# Reshaping a minibinder against a VOC family protein

The surface this binder covers, on a VOC family protein from Actinomycetota, spans a helix, several strands and adjoining loops, mixing aromatic and aliphatic side chains with acidic groups and exposed backbone.

Target sequence: MHDVRLQLTDVLETYYRGCGWTVERHDDGTVRAKDLGGVTWIGLPVVADDLANPGFADTLRVLGDERMPTGELCPFELLPDAKCADGLRALLVELHLAERGHVEVYAVAA

Starting binder, 79 residues: LKFFNMNEFYIEVKNLSKEEIIKKFDKKFAEYEKNVIKYLKELKKEGEDSSDYYQTASLFKQSLRAAVKYLKILLKRKQ

Folding the sequences together gives this model.
């Protein structure tokens, strides 16, 4: 597969659309979904190169703290490639994001 | 492939009390859970590639978890 990130992005989009939501792909690499109740869901595909990126920890912190206009934290969901799933989970523990209830790592990579 | 549809749920419950929302959720969630289990059993019987089975099962699992998170958000918004 030449474009694992695109594959993971497609999985997130298909999943969110299957939940009946309006979905947009954003320049920051996220897939964002909105329901009729105004809840914004942030999906982030994760590949091995992301874990090697020195700015990635800051990206996770920013997305993990993003709030809806109503003041609630946006559910933050990560879909890692199988190769980097354990590394991502370890990083989220290090950043104290794994313990937060709105942050979820999908079990399926790809 | 159908996941738990949060928009349909929202429409049904947006004007209901917390107690009524919880009752409706419990019923819809149980029905959805049952259908997911049935679908996955049938998929496995057909000898489908294990990759498709595991990916499908994982997405259904995430849909169930997302439904619970959505309920919590809706209940927090109610007084």
């Amino acid at each position: 597969m030449h474009d694992v990130r695109l594959q993971l992005t497609d999985v997130l989009e298909t999943y969110y659309r299957g939940c009946g939501w309006t979905v947009e792909r954003h320049d920051d690499g996220t897939v964002r979904a909105k329901d009729l109740g105004g809840v914004t869901w942030i999906g982030l595909p994760v590949v091995a190169d992301d874990l090697a990126n020195p700015g990635f920890a800051d990206t996770l912190r920013v997305l993990g703290d993003e709030r809806m206009p109503t003041g609630e934290l946006c559910p933050f969901e990560l879909l890692p490639d199988a190769k980097c799933a354990d590394g991502l989970r370890a990083l989220l523990v290090e950043l104290h994001l794994a313990e937060r209830g709105h942050v979820e790592v999908y079990a399926v990579a790809a | 492939l159908k996941f738990f549809n949060m928009n349909e749920f929202y429409i049904e419950v947006k004007n209901l009390s917390k107690e009524e929302i919880i009752k409706k959720f419990d019923k819809k969630f149980a029905e959805y859970e049952k259908n997911v289990i049935k679908y996955l059993k049938e998929l496995k019987k057909e000898g489908e590639d294990s990759s498709d089975y595991y990916q499908t099962a994982s997405l259904f699992k995430q849909s169930l978890r997302a439904a619970v998170k959505y309920l919590k958000i809706l209940l927090k918004r109610k007084q």

All structures and outcomes here are computed predictions, untested by experiment. Each step mutates the reference, meaning the best binder so far. Mutations always belong to the binder, and target residues are marked as such.

## Step 1: F3L and K69R

What do F3L and K69R do to target engagement?

Prediction: Probably much weaker engagement. Loop residue F3 rests on target Y15 and G18, while K69 in helix 3 lies against target W41 and pairs with target E77. The variant has no reliable pose, so neither the lost ring nor the bulkier cation can be singled out.

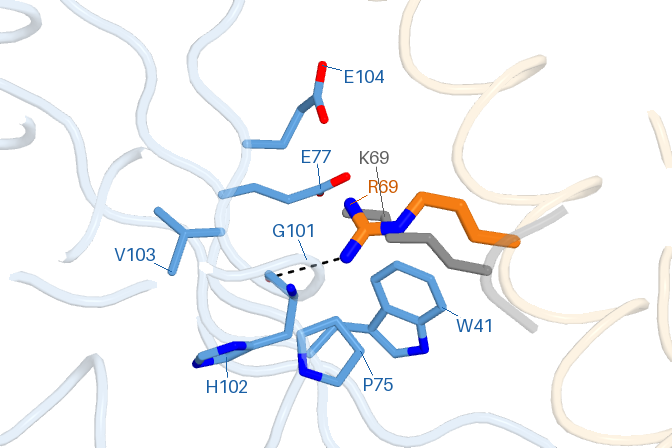
K69R near target W41, P75 and E77, with the old side chain gray, the new one orange and target residues blue. Here and below, any dashes link polar atoms that lie close in one sampled model; the description keeps to bonds found in a majority of the models.

## Step 2: T56S and A67L

Would the T56S, A67L variant outcompete the reference?

Prediction: No, plausibly it would lose badly. Neither helix 3 position touches the target steadily in the reference, yet the variant cannot be placed with confidence. Contacts do not explain this, though leucine might crowd the binder's own fold.

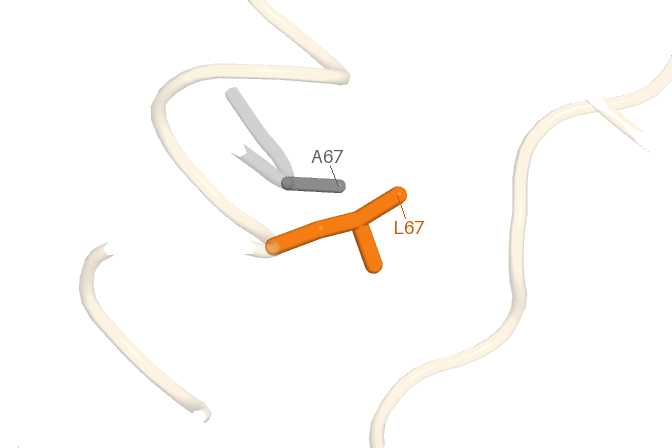
A67L, with no target residue close enough to draw.

## Step 3: N7Y and R65N

Do N7Y and R65N improve binding?

Prediction: No, binding is expected to decline sharply. N7 in helix 1 hydrogen-bonds to the backbone of target G20 and L36, and R65 in helix 3 forms a salt bridge with target E104. No convincing complex emerges, perhaps because of tyrosine's bulk, the lost charge, or both.

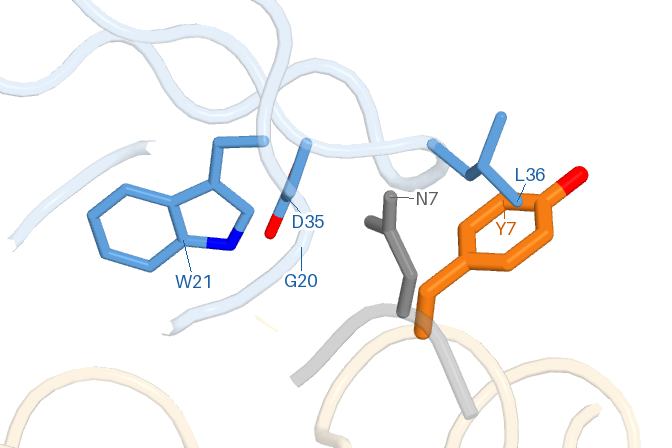
N7Y laid onto the earlier pose, beside target G20, W21, D35 and L36.

## Step 4: F3L and N5S

How does engagement respond to F3L with N5S?

Prediction: It probably weakens greatly. Within this binder loop, F3 sits against target Y15 and G18, whereas N5 only grazes target C19 and G20. Losing the ring is the more tempting explanation, but the variant's pose is uncertain and neither mutation is tested alone.

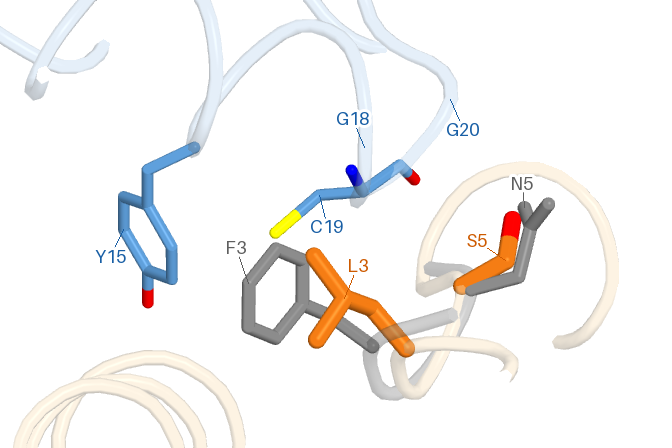
F3L and N5S laid onto the earlier pose, near target Y15, G18, C19 and G20.

## Step 5: R77N

Would R77N beat the reference to the target?

Prediction: No, plausibly it would fall far behind. R77, late in helix 3, hydrogen-bonds to the backbone of target G37 and forms a salt bridge with target E72. Short, neutral asparagine presumably cannot do both jobs, and this mutation alone leaves no dependable pose.

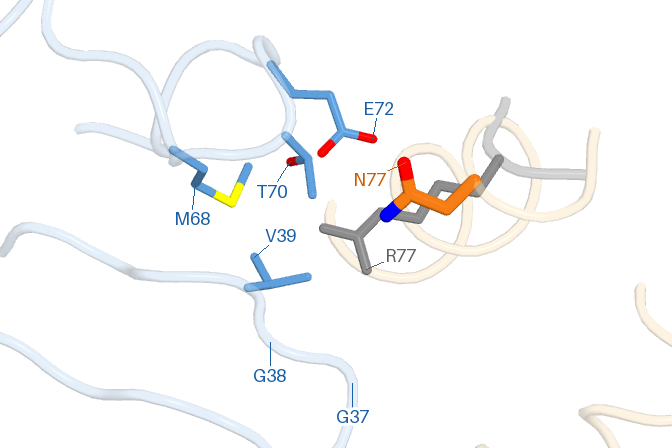
R77N laid onto the earlier pose, near target G37, T70 and E72.

## Step 6: Q55L

Does the Q55L version bind better?

Prediction: No, modelled binding is on a par. Q55 in helix 3 brushes target V11 and V108, and leucine brushes only the former. A hydrophobic side chain probably gains little where so little of it meets the target. The starting design remains the reference.

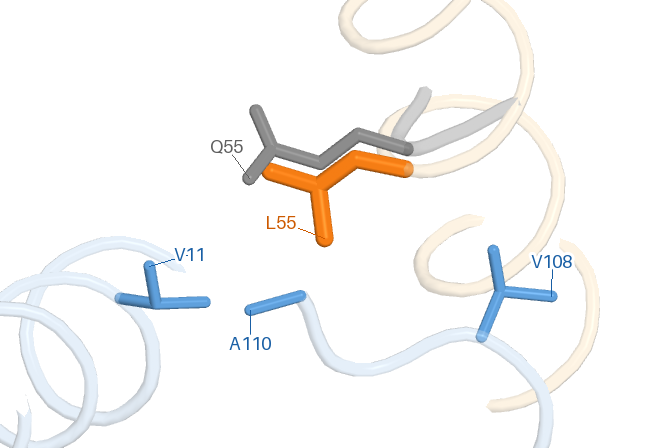
Q55L beside target V11, V108 and A110.

## Step 7: R77Y

What follows for engagement from R77Y?

Prediction: Probably a large loss. Tyrosine is bulky and can donate a hydrogen bond, yet no trustworthy pose replaces the one in which arginine holds target G37 and E72. Together with R77N, this suggests that the site needs positive charge, flexible reach, or both.

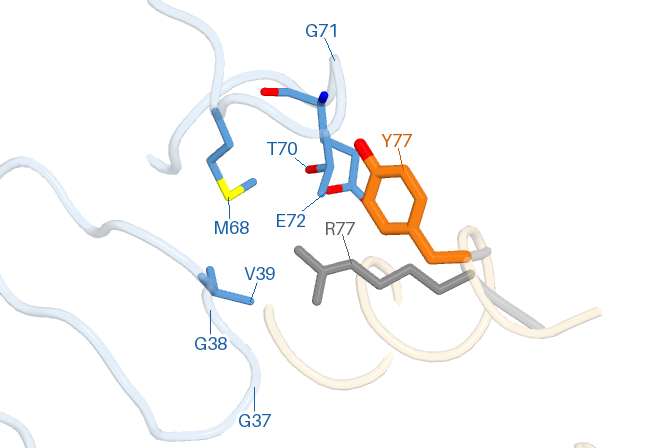
R77Y laid onto the earlier pose, near target G37, M68 and E72.

## Step 8: Y54N and R65K

Would the Y54N, R65K variant outcompete the reference?

Prediction: Yes, plausibly it would. In helix 3, Y54 has no steady partner, but the smaller N54 settles against target A109. K65 keeps the salt bridge to target E104 while giving up arginine's packing there. Either mutation could supply the gain, and both enter the reference.

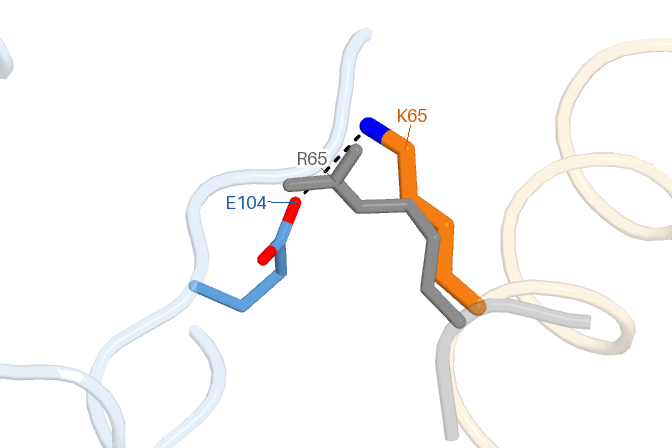
R65K beside target E104.

## Step 9: F3L and R77L

Is binding improved by F3L with R77L?

Prediction: No, computed binding falls steeply. F3 contacts target Y15 and now shares a backbone hydrogen bond with target G18, while R77 holds target G37 and E72. The variant's placement is unresolved. Losing arginine may suffice, as the single mutations suggest, so the cost of F3L stays unknown.

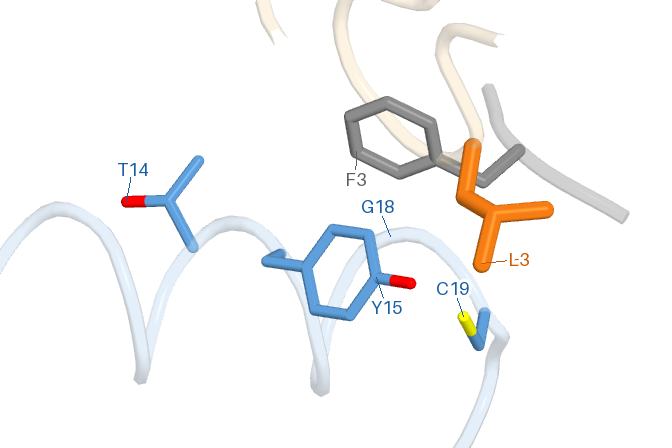
F3L beside target T14, Y15, G18 and C19.

## Step 10: Q62M

What is the consequence of Q62M for engagement?

Prediction: Probably stronger engagement. This helix 3 position gives up hydrogen bonds to target Y15 and E77 but stays against target Y15 and Y106. Flexible, nonpolar methionine may suit those rings better than an amide does. Binder S58 also gains contacts with target V108 and A109, and binder K65 with target Y106. M62 is carried forward.

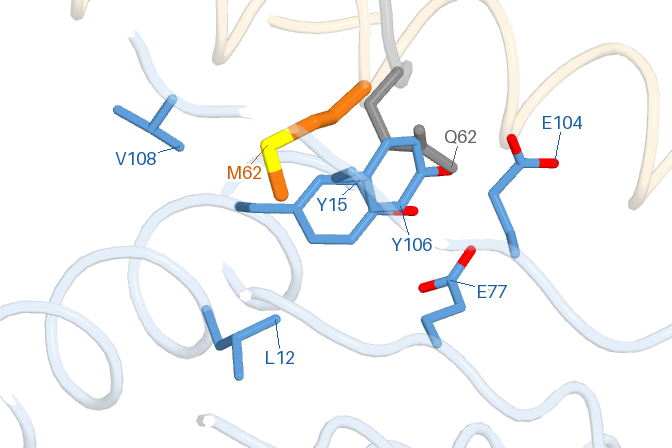
Q62M among target Y15, E77 and Y106.

## Step 11: F3Y and I73V

Would F3Y with I73V win against the reference?

Prediction: No, plausibly it would lose heavily. Y3 keeps the loop's contact with target G18 but loses target Y15. In helix 3, the smaller V73 still meets target V39, while binder A66 parts from target W41. The added hydroxyl or the trimmed side chain may loosen the fit against these aromatics.

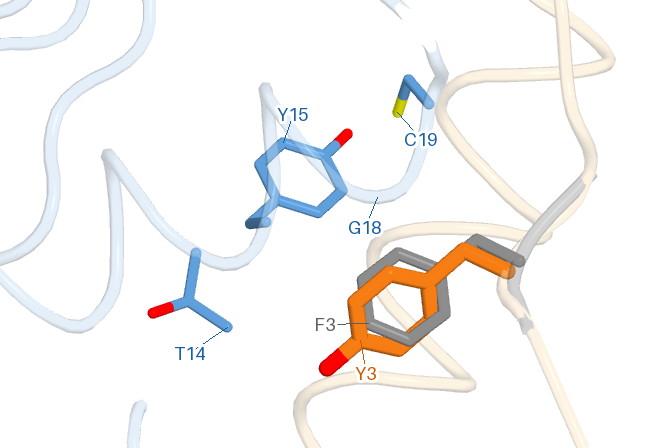
F3Y near target T14, Y15, G18 and C19.

## Step 12: S51T and Y70F

Does the S51T, Y70F version have improved binding?

Prediction: No, expected binding declines. Without the hydroxyl, position 70 in helix 3 loses its hydrogen bond to target D35 and its contact with target V39, though the ring stays against target D35 and W41. Earlier in that helix, S51T loses only a glancing touch on target A110, making Y70F the likelier, unproven, cause.

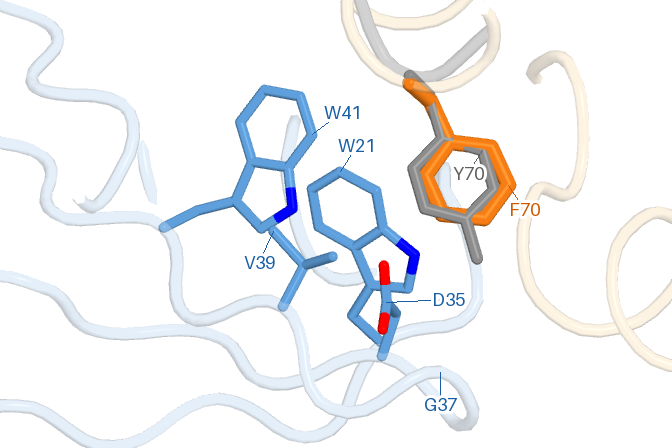
Y70F among target D35, V39 and W41.

## Step 13: S50K and A66D

How do S50K and A66D affect engagement?

Prediction: They probably strengthen it. In helix 3, A66 lies against target Y15 and W41. D66 keeps the tryptophan contact and hydrogen-bonds to the tyrosine, which may offset the like charge of nearby target E77. Position 50 has no steady contact before or after, though lysine might complement this acidic target from afar.

Elsewhere, binder F3 gains contacts with target G18 and C19, and binder M62 a backbone hydrogen bond to target Y15, while binder S58 releases target V108 and A109. Both mutations are kept, with the credit unresolved.

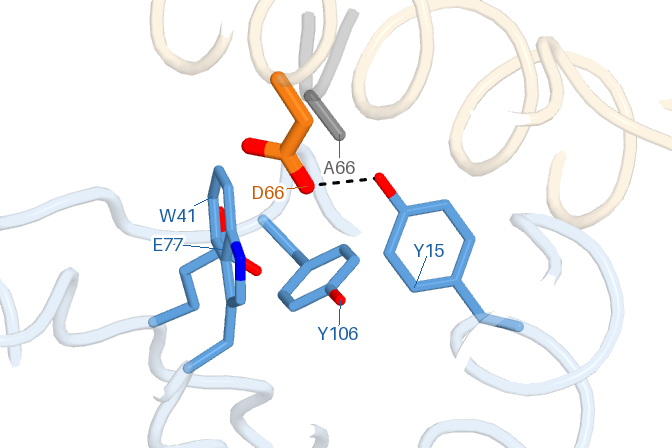
A66D among target Y15, W41, E77 and Y106.

## Step 14: S58M

Would S58M outcompete the reference?

Prediction: Yes, plausibly so. Serine in helix 3 hydrogen-bonds to the backbone of target A107, whereas methionine stretches across target L79, Y106, A107 and V108. Covering this hydrophobic patch probably outweighs the lost bond. Binder N54 trades packing for a hydrogen bond to the backbone of target A109, and binder F3 sheds its newly gained contacts. M58 joins the reference.

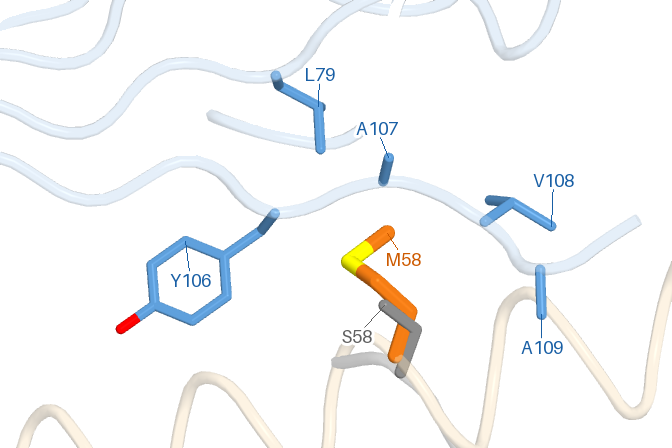
S58M beside target L79, Y106, A107 and V108.

## Step 15: N5V and N54T

Do N5V and N54T give better binding?

Prediction: No, modelled binding drops sharply. Loop residue N5 skims target G18, C19 and G20, and N54 bonds to the backbone of target A109. The variant finds no credible pose. Shorter, branched threonine might miss that bond, or valine might distort the loop.

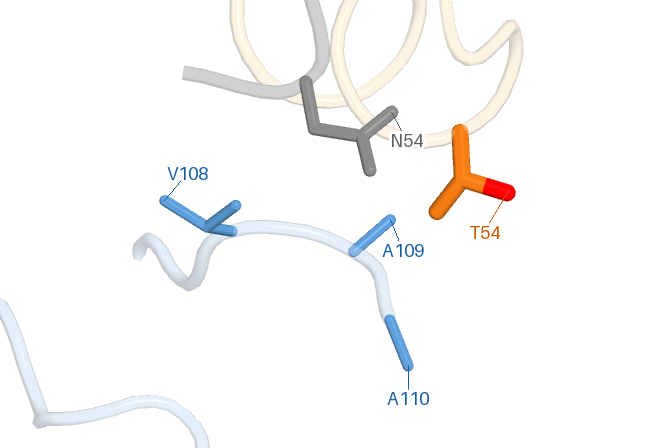
N54T laid onto the earlier pose, near target V108, A109 and A110.

## Step 16: N7S and S63N

What happens to engagement with N7S and S63N?

Prediction: It probably grows stronger. S7 in helix 1 keeps the backbone hydrogen bond to target G20, but drops the one to target L36 and the contact with target D35. N63 in helix 3 meets target Y15 just as serine does. Binder R77 exchanges packing against target E72 for a hydrogen bond to target T70. These shifts do not clearly explain the gain, and both mutations carry forward.

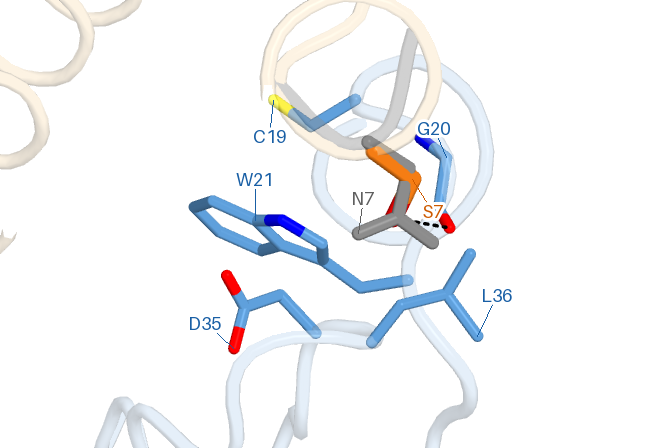
N7S near target G20, D35 and L36.

## Step 17: N15D and K69Y

Would the N15D, K69Y variant displace the reference from the target?

Prediction: No, plausibly it would lose by a wide margin. Binder N15 lies in a loop without steady target contact, while K69 now rests on target W41 and P75. A rigid, neutral ring may fit poorly there, but the pose is unreliable and N15D could contribute.

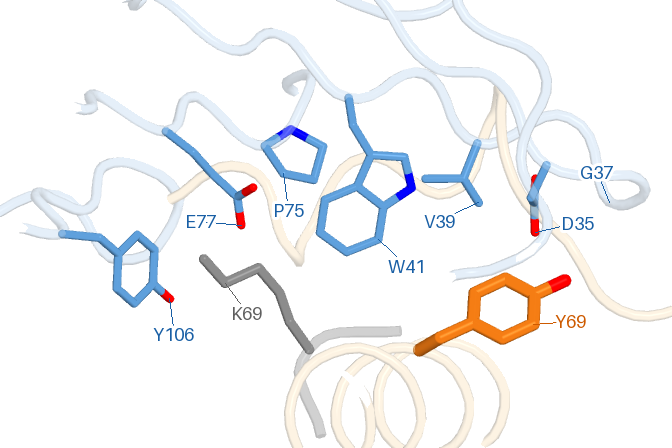
K69Y laid onto the earlier pose, near target W41, P75 and E77.

## Step 18: N54L and K69R

Does binding improve with N54L and K69R?

Prediction: No, it is expected to decline greatly. Leucine lacks an amide for the hydrogen bond to target A109, and arginine brings a broader head to lysine's place beside target W41 and P75. Either could explain why no well-defined complex appears. The reference stands.

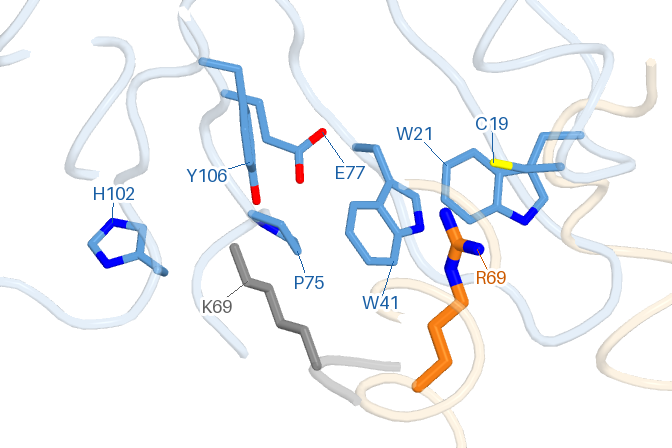
K69R laid onto the earlier pose, near target W41, P75 and H102.

## The resulting design and what the target wants

The best design is the one from step 16, carrying N7S, S50K, Y54N, S58M, Q62M, S63N, R65K and A66D. It is predicted to bind far better than the start, with a confidently modelled interface.

Final sequence: LKFFNMSEFYIEVKNLSKEEIIKKFDKKFAEYEKNVIKYLKELKKEGEDKSDYNQTAMLFKMNLKDAVKYLKILLKRKQ

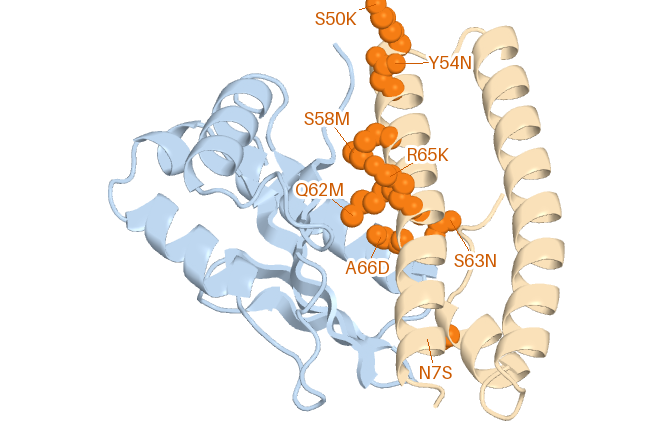
The final complex, with the target pale blue, the binder pale orange and side chains that differ from the start as orange spheres.

The predictions favor an interface carried mainly by binder helix 3. Flexible, nonpolar M58 and M62, each supported by a single mutation, cover the patch formed by target Y15, L79, Y106 and V108. Binder L59 and I73 add aliphatic packing, while binder F3, M6, Y10 and I11 extend the hydrophobic cover from the loop and helix 1.

Around this packing, they favor well-placed polar groups. The clearest is long, positive R77, reaching target G37 and E72. Evidence from paired mutations also supports lysines at binder positions 65 and 69, tyrosine at 70 for target D35, asparagine at 54 for target A109, aspartate at 66 for target Y15, and a small hydrogen-bonding residue at 7.

Above all, the predictions advise against a neutral replacement for binder R77. More tentatively, since these mutations come in pairs, they disfavor replacing binder F3, N54 or K69, adding bulk at 7 or 67, neutralizing 65, and removing the hydroxyl at 70.